Designing a minibinder against an SGNH/GDSL hydrolase

A lone tryptophan stands out at this site on an SGNH/GDSL hydrolase family protein. It shares the site with a tyrosine, a phenylalanine and loops bearing acidic side chains. All structures and outcomes here are model predictions, and none comes from an experiment.

Target sequence: MKILLSAILFSFLTSGCTKQAPMINEPATNQTTTPSNGTGNFTYLALGDSYTIGESVKQAASFPYQLQGLLKAQNITVANPKIIATTGWTTDELQAAIKRENLNGTFSFVTLLIGVNNQYRGYPLSTYKKEFSELLQTAIAYAGGNKTRVFVVSIPDWGATPFGKNSGRNTQTVATEIDSFNAANQEITLAAGVSYTNITPASRNAATDLSLVADDGLHPSAKMYAEWASSISTKVAAVLK

Starting binder, 73 residues: MDAGLTRAERRAAYREIRRNNPVFLRTAEAWLRRHDLGRLREFKELNRAAARGDVASKQEFFRQAHELIDDIL

The predicted pose of the binder on its target:
Amino acid sequence: MKILLSAILFSFLTSGCTKQAPMINEPATNQTTTPSNGTGNFTYLALGDSYTIGESVKQAASFPYQLQGLLKAQNITVANPKIIATTGWTTDELQAAIKRENLNGTFSFVTLLIGVNNQYRGYPLSTYKKEFSELLQTAIAYAGGNKTRVFVVSIPDWGATPFGKNSGRNTQTVATEIDSFNAANQEITLAAGVSYTNITPASRNAATDLSLVADDGLHPSAKMYAEWASSISTKVAAVLK
Amino acid sequence: MDAGLTRAERRAAYREIRRNNPVFLRTAEAWLRRHDLGRLREFKELNRAAARGDVASKQEFFRQAHELIDDIL
């Protein structure tokens, strides 16, 4: 079981040819372990879980990669996203993973989408509030302390999917709990002066439109991720232009 | 509703329905295909043996299905 969770980590660590000097000048290299096919002016760190890594879709169809493409279409060139995300992660597992990655430098902007697995596994909302607050501060630090360069995304409602409807869980209870987790992350996010993108209503359209669900019957399709990426890109472009 | 069943019996019936649900099988197999092809083959064989009435295979199939529920989201 645990071995399976580690197999889906597709994080790119771009290598920096920049010598590790005490002075870090301008090159927030995108971890530079992989020179991307597009050296962007901007760098992007995506933090999350299955909804960020793109479980059941190709990486190009995940919302971080679709966001990169939408920004490029607006003449905002972003290097390939650095992704710290794995299917199944809760807030504390993401925290541990970020610490293990021990990234050098900062990023032009950061997205944070986390908490569905805290709800799904029945973890306390109070623990989520504390750990989400810590993750938000970590995201701000990786944005160079610039809170206008951090973009929190709400938790989608997995109860609206075919999997959710057949899970044996009451879908209204799931919706209510997802709303409670999102009320908490929204309050914390806005109090910190950070951008909040609410994709949760869009995620509920999966209840009546199966083209929004991947072939696994649970995770978003490329089409659903395009809707999320479009909403996020509006906010990112407003800050980076 | 489940008139006449205890709470425990209702939970067991819901878990059994969920594990045999074609949507759950689709989700679980998709996850195993991406993460562990060897486990996918075992999981599918256990399900087929369970369908033929092999009690031990049915028990092991549901044990593995229950473990996967926590990891697929």

Each variant is made from the best design so far, called the parent sequence, and compared with it. Substitutions always refer to the binder.

1. Problem: Binder R18, in helix 1, rests against target S167, and loop residue I72 against target F163. What does R18M+I72T do? Solution: The variant ranks lower, with no reliable pose. Threonine may suit the aromatic ring less well, but either substitution could be responsible.

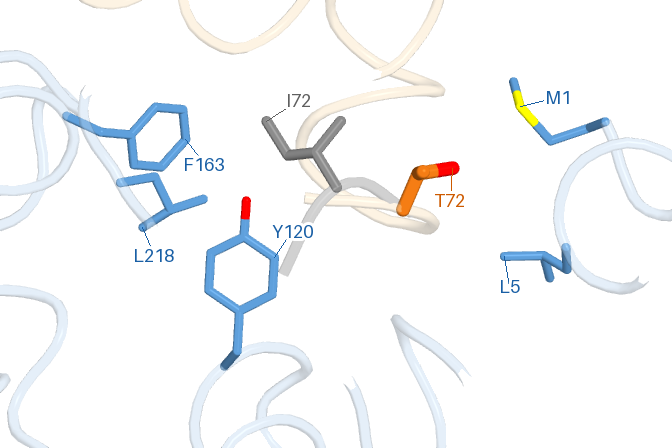
I72T overlaid on the parent pose near target Y120, F163 and L218, with the old side chain gray, the new one orange and target residues blue. Throughout, dashed lines are the polar contacts of just the one model drawn; some don't hold up in repeat predictions, and the text doesn't count them.

2. Problem: Binder loop residue N21 touches target N166. How does the longer amide of N21Q fare? Solution: It is disfavored by the calculation, and its placement is uncertain. The extra methylene may push the amide out of position.

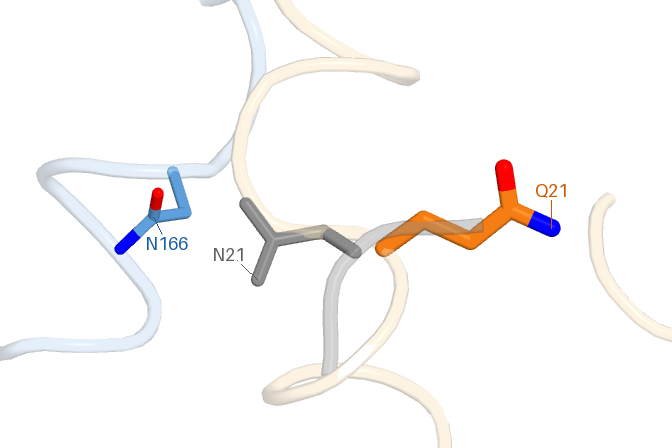
N21Q on the parent pose, beside target N166.

3. Problem: V23, in binder helix 2, nestles against target P162, F163 and N166. What follows from V23L? Solution: The variant is predicted to bind worse. No dependable pose emerges, perhaps because leucine is too bulky for this patch.

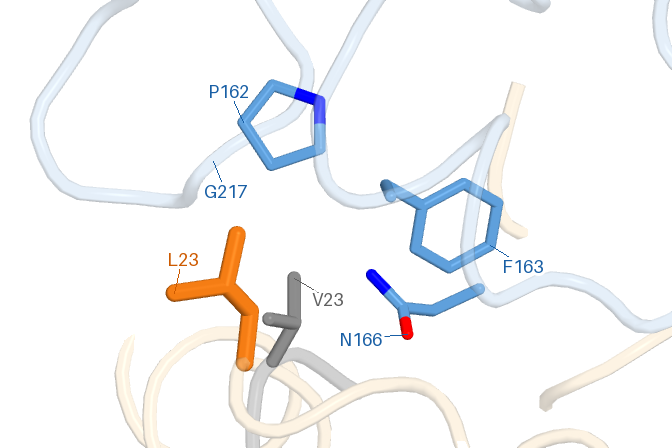
V23L on the parent pose, with target P162, F163 and N166.

4. Problem: Binder loop residue D36 has no lasting contact. Terminal L73 lies against target V116, Y120, W158 and L218, its backbone hydrogen-bonding to S50 and H219. What about D36M+L73T? Solution: This pair ranks lower and cannot be placed confidently. Lost hydrophobic packing at 73 is plausible, though not isolated here.

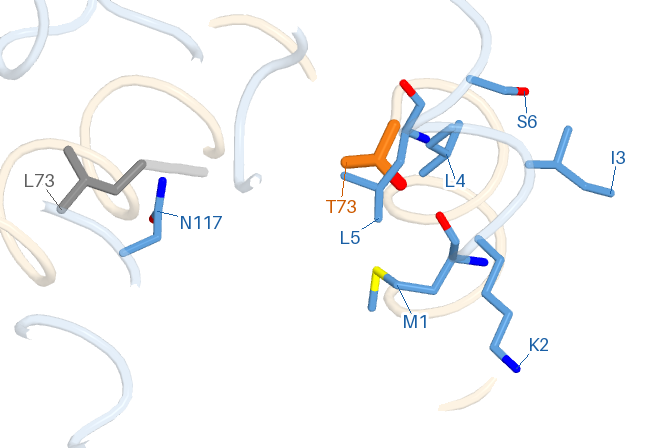
L73T on the parent pose, with target N117 and the target's N-terminal residues.

5. Problem: H35, in binder helix 2, touches and hydrogen-bonds to target E55. How does H35Q compare? Solution: It is a poorer predicted binder, with an unsettled pose. Glutamine can donate hydrogen bonds, but may present them poorly to this carboxylate.

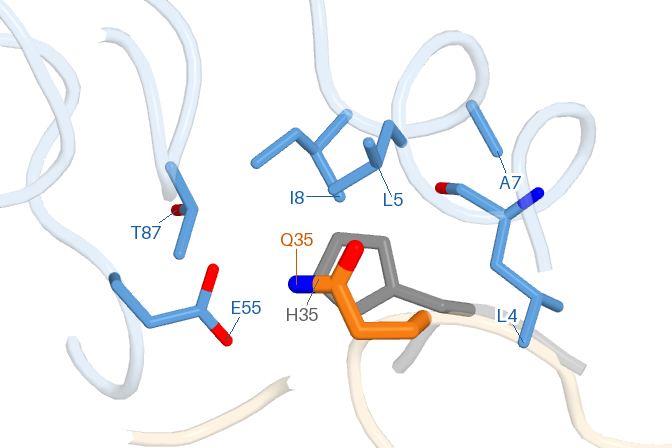
H35Q on the parent pose, near target E55 and T87.

6. Problem: Binder loop residue D70 grazes target Y120 and R121. What happens with D70L? Solution: The variant ranks higher and becomes the parent sequence. The pose shifts and leucine only brushes R121, so its contacts do not explain the gain.

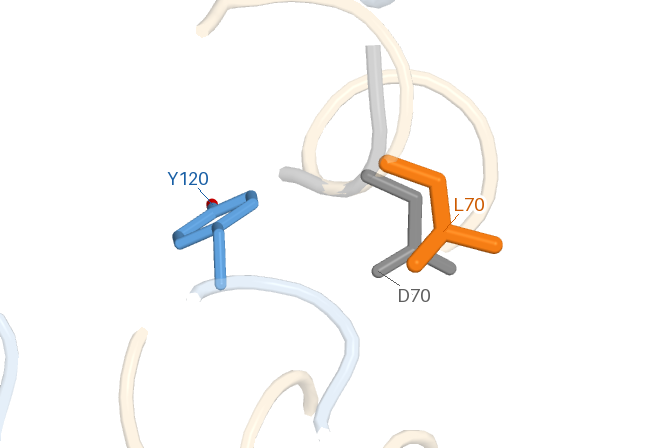
D70L beside target Y120.

7. Problem: R34, in binder helix 2, lies against target E55 and S56 and forms a salt bridge with E55. What does the charge-preserving R34K do? Solution: It is predicted to bind far worse, without a trustworthy pose. Charge alone seems insufficient, and arginine's reach and forked guanidinium group probably matter.

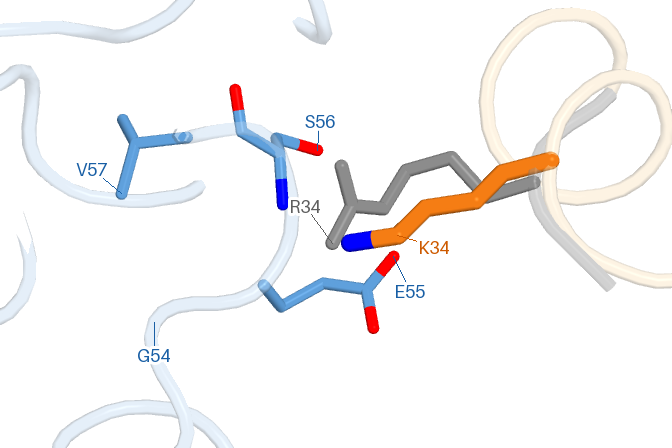
R34K with target G54, E55, S56 and V57.

8. Problem: R26, in binder helix 2, hydrogen-bonds to the target D215 backbone and touches D216, while binder L73 retains its hydrophobic neighbors. How does R26Q+L73N fare? Solution: The calculation strongly disfavors it and finds no convincing pose. A polar amide among nonpolar groups may be costly, though losing arginine could contribute.

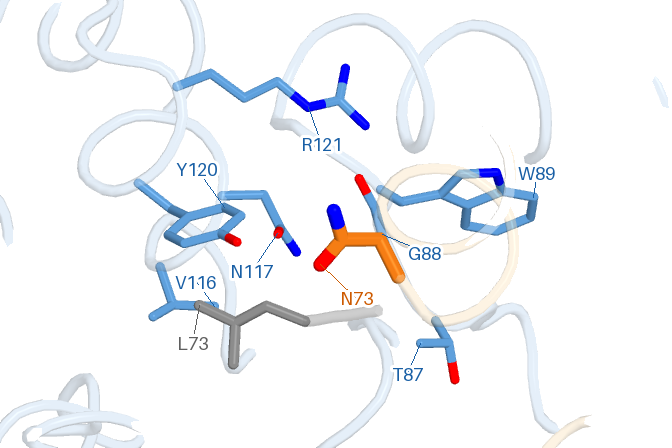
L73N on the parent pose, near target G88, V116, N117 and Y120.

9. Problem: In the binder's tail, I72 meets target F163, and L73 the cluster around target W158. What comes of I72T+L73Q? Solution: The variant ranks far lower, and its position is unresolved. Making both side chains polar probably weakens a hydrophobic anchor.

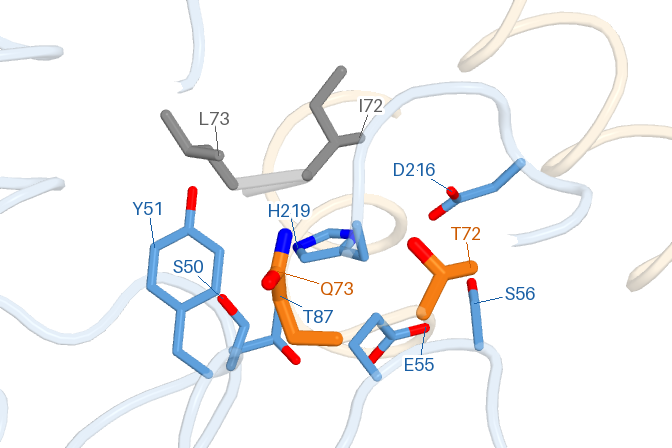
I72T+L73Q on the parent pose, with target S50, Y51, D216 and H219.

10. Problem: Binder loop residue L5 has no regular partner, and H35 hydrogen-bonds to target E55. What does L5V+H35R do? Solution: It is computed to be favorable, and both substitutions carry forward. In a shifted pose, R35 forms a salt bridge with E55, V5 skims target G122, and binder R34 loses its packing against E55. The new charge pair is a likely contributor, but is not tested alone.

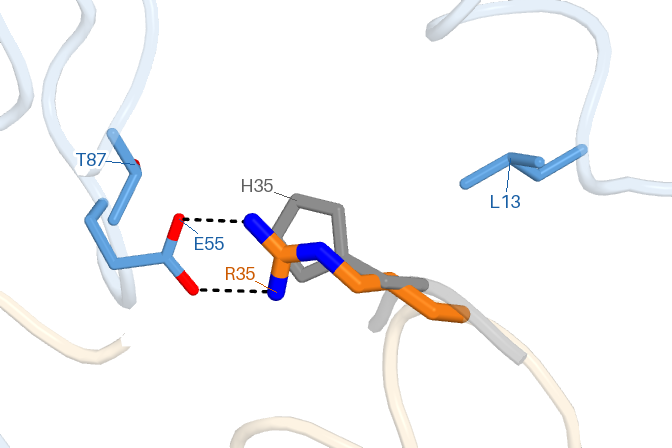
H35R with target L13, E55 and T87.

11. Problem: Binder loop residues A3 and D36 make no persistent target contact. How does A3D+D36N compare? Solution: It is a better predicted binder and becomes the parent sequence. Neither new residue engages the target steadily, though the pose moves and binder R34 again lies against target E55. The cause remains unclear.

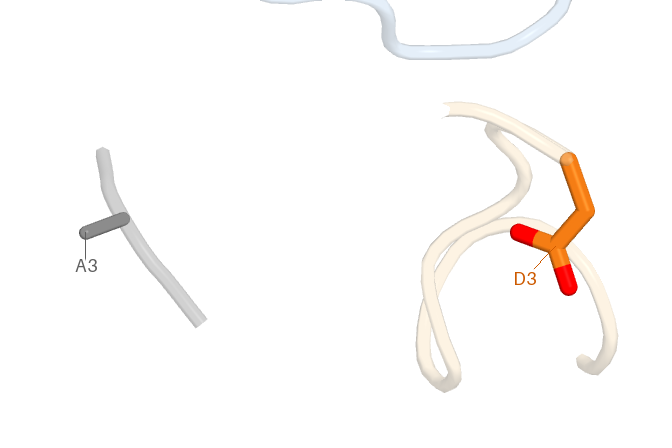
A3D, with the old binder laid onto the new pose and no target residue nearby.

12. Problem: Binder V23 now touches target P162 and N166, while binder R26 holds target D215 and D216. What follows from V23A+R26K? Solution: The variant ranks lower. A23 keeps only N166, K26 keeps D216 without the D215 hydrogen bond, and binder R34 loses its packing on target E55. Any of these losses could matter.

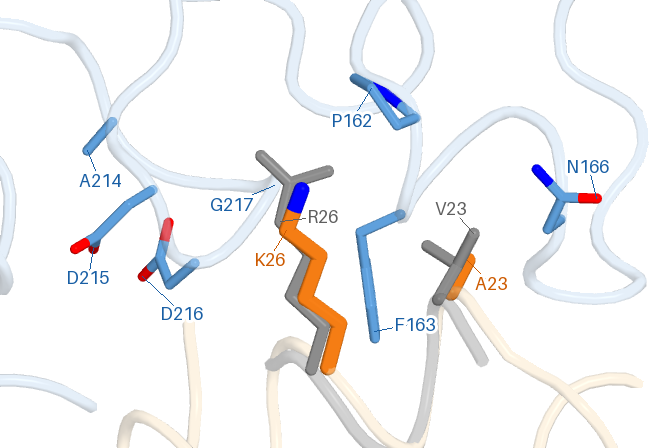
V23A+R26K with target P162, F163, N166, D215 and D216.

13. Problem: Binder L73 contacts target V116, Y120, W158 and L218, its backbone bonding to S50. How does the smaller, still hydrophobic L73V fare? Solution: It is computed to be unfavorable. Valine keeps every partner except W158, while the pose shifts and binder N21 gains target N166. Leucine's length seems necessary to reach the tryptophan.

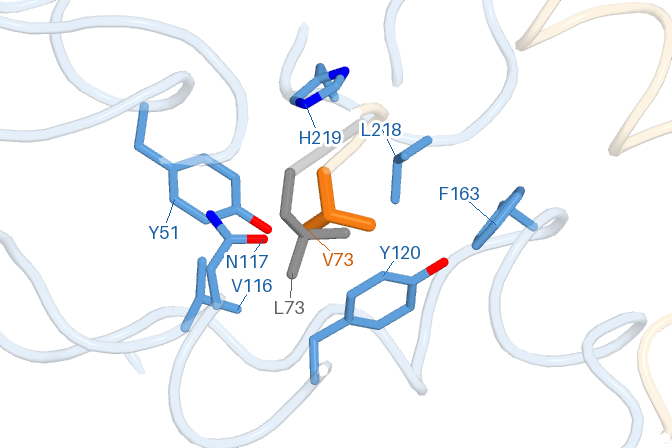
L73V near target V116, Y120 and L218, with the old binder laid onto the new pose.

14. Problem: Q64, in binder helix 4, has no stable target contact. What does Q64R do? Solution: The variant ranks far higher and becomes the parent sequence. R64 also lacks a steady partner, but the pose changes. Binder N21 and V23 gain contacts with target N166, and F24 with target F163. Meanwhile binder R26 releases target D215 and D216, and T27 leaves target L218. The benefit appears indirect, by a route the contacts do not reveal.

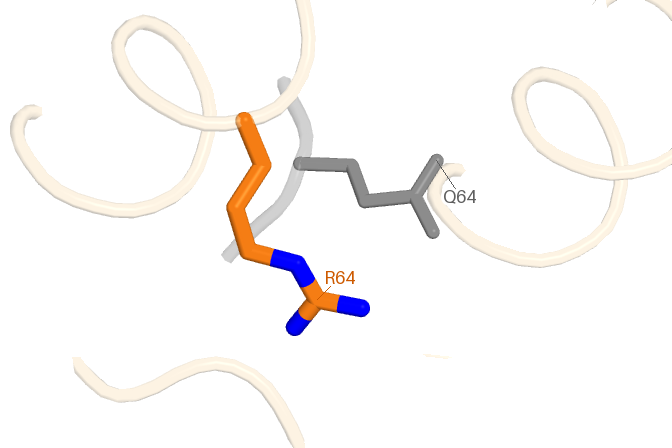
Q64R, with the old binder laid onto the new pose and no target residue in range.

15. Problem: F62, in binder helix 4, covers target S167 and G168. What happens with F62N? Solution: It is a far poorer predicted binder. N62 holds no steady contact, and the binder shifts, losing the N21, V23 and F24 contacts just gained. Binder Y14 bonds to the target Y120 backbone, while binder R10 meets target R121 and nears the like-charged R169. The flat ring probably helps seat the helix.

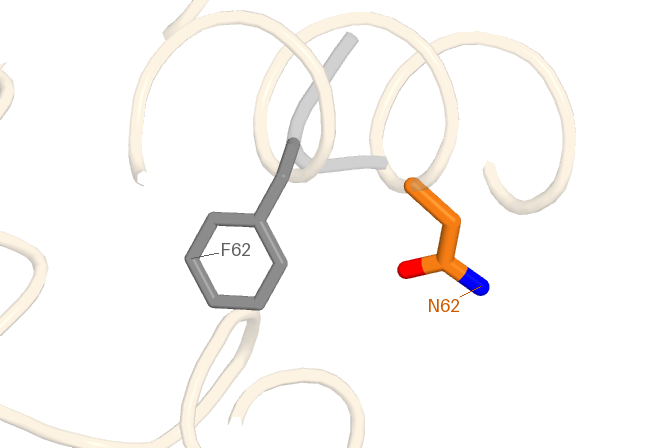
F62N, with the old binder laid onto the new pose and no target residue close enough to draw.

16. Problem: H66, in binder helix 4, touches target Y120 and R169 and hydrogen-bonds to Y120 and the S167 backbone. How does H66F compare? Solution: The calculation disfavors it. Phenylalanine touches those residues without the hydrogen bonds, suggesting that histidine's ring nitrogens matter. Binder L73 also loses a backbone bond to target G88, while I69 gains one to target Y120.

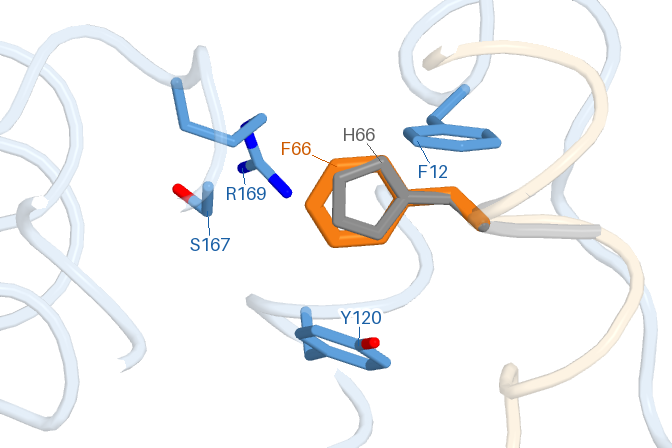
H66F near target Y120, S167 and R169, with the old binder laid onto the new pose.

17. Problem: Binder loop residue L70 hydrogen-bonds through its backbone to target R121. What does L70V do? Solution: It ranks about the same, so leucine stays. Valine rests against R121 in place of the hydrogen bond, apparently an even trade.

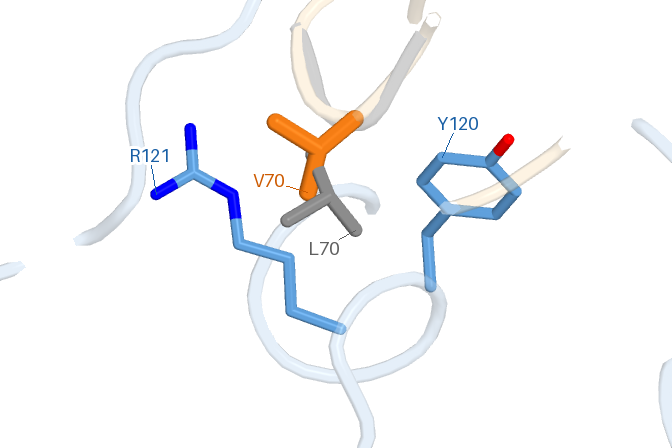
L70V with target Y120 and R121.

The best design carries A3D+L5V+H35R+D36N+Q64R+D70L. It ranks far higher than the start and has a confidently predicted interface.

Final sequence: MDDGVTRAERRAAYREIRRNNPVFLRTAEAWLRRRNLGRLREFKELNRAAARGDVASKQEFFRRAHELILDIL

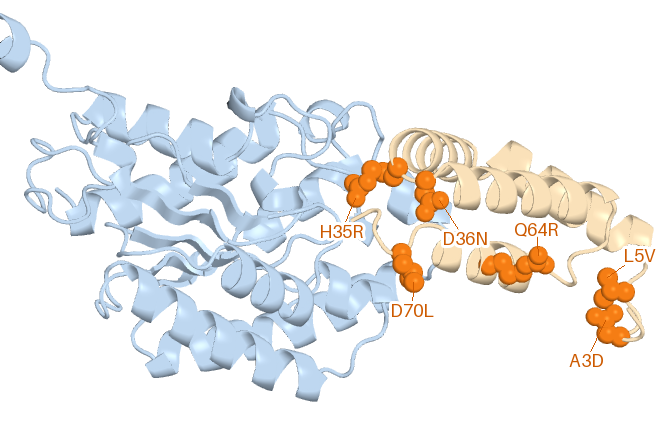
The final complex, with the target pale blue, the binder pale orange and side chains that differ from the start as orange spheres.

What, then, does this target want? The predictions favor a hydrophobic binder tail. Leucine at 73 reaches target W158 among V116, Y120 and L218, while its backbone bonds to G88 and N117. Binder I69, I72, F24, V23 and T27 gather around target F163, and the short amide of N21 meets target N166. In helix 4, the calculation prefers phenylalanine at 62 over target S167 and G168, and a hydrogen-bonding histidine at 66 beside target Y120.

Target E55 is best served by arginine at binder position 34. Arginine at 35 arrives in a favorable pair, although it is not among the final contacts. Arginine at 64 is strongly favored without a steady contact of its own, and position 70 accepts leucine or valine. The predictions argue against making the tail's last two residues or position 62 polar, shortening L73, lengthening N21, enlarging V23, removing the polar ring atoms of H66, and treating lysine as interchangeable with R34.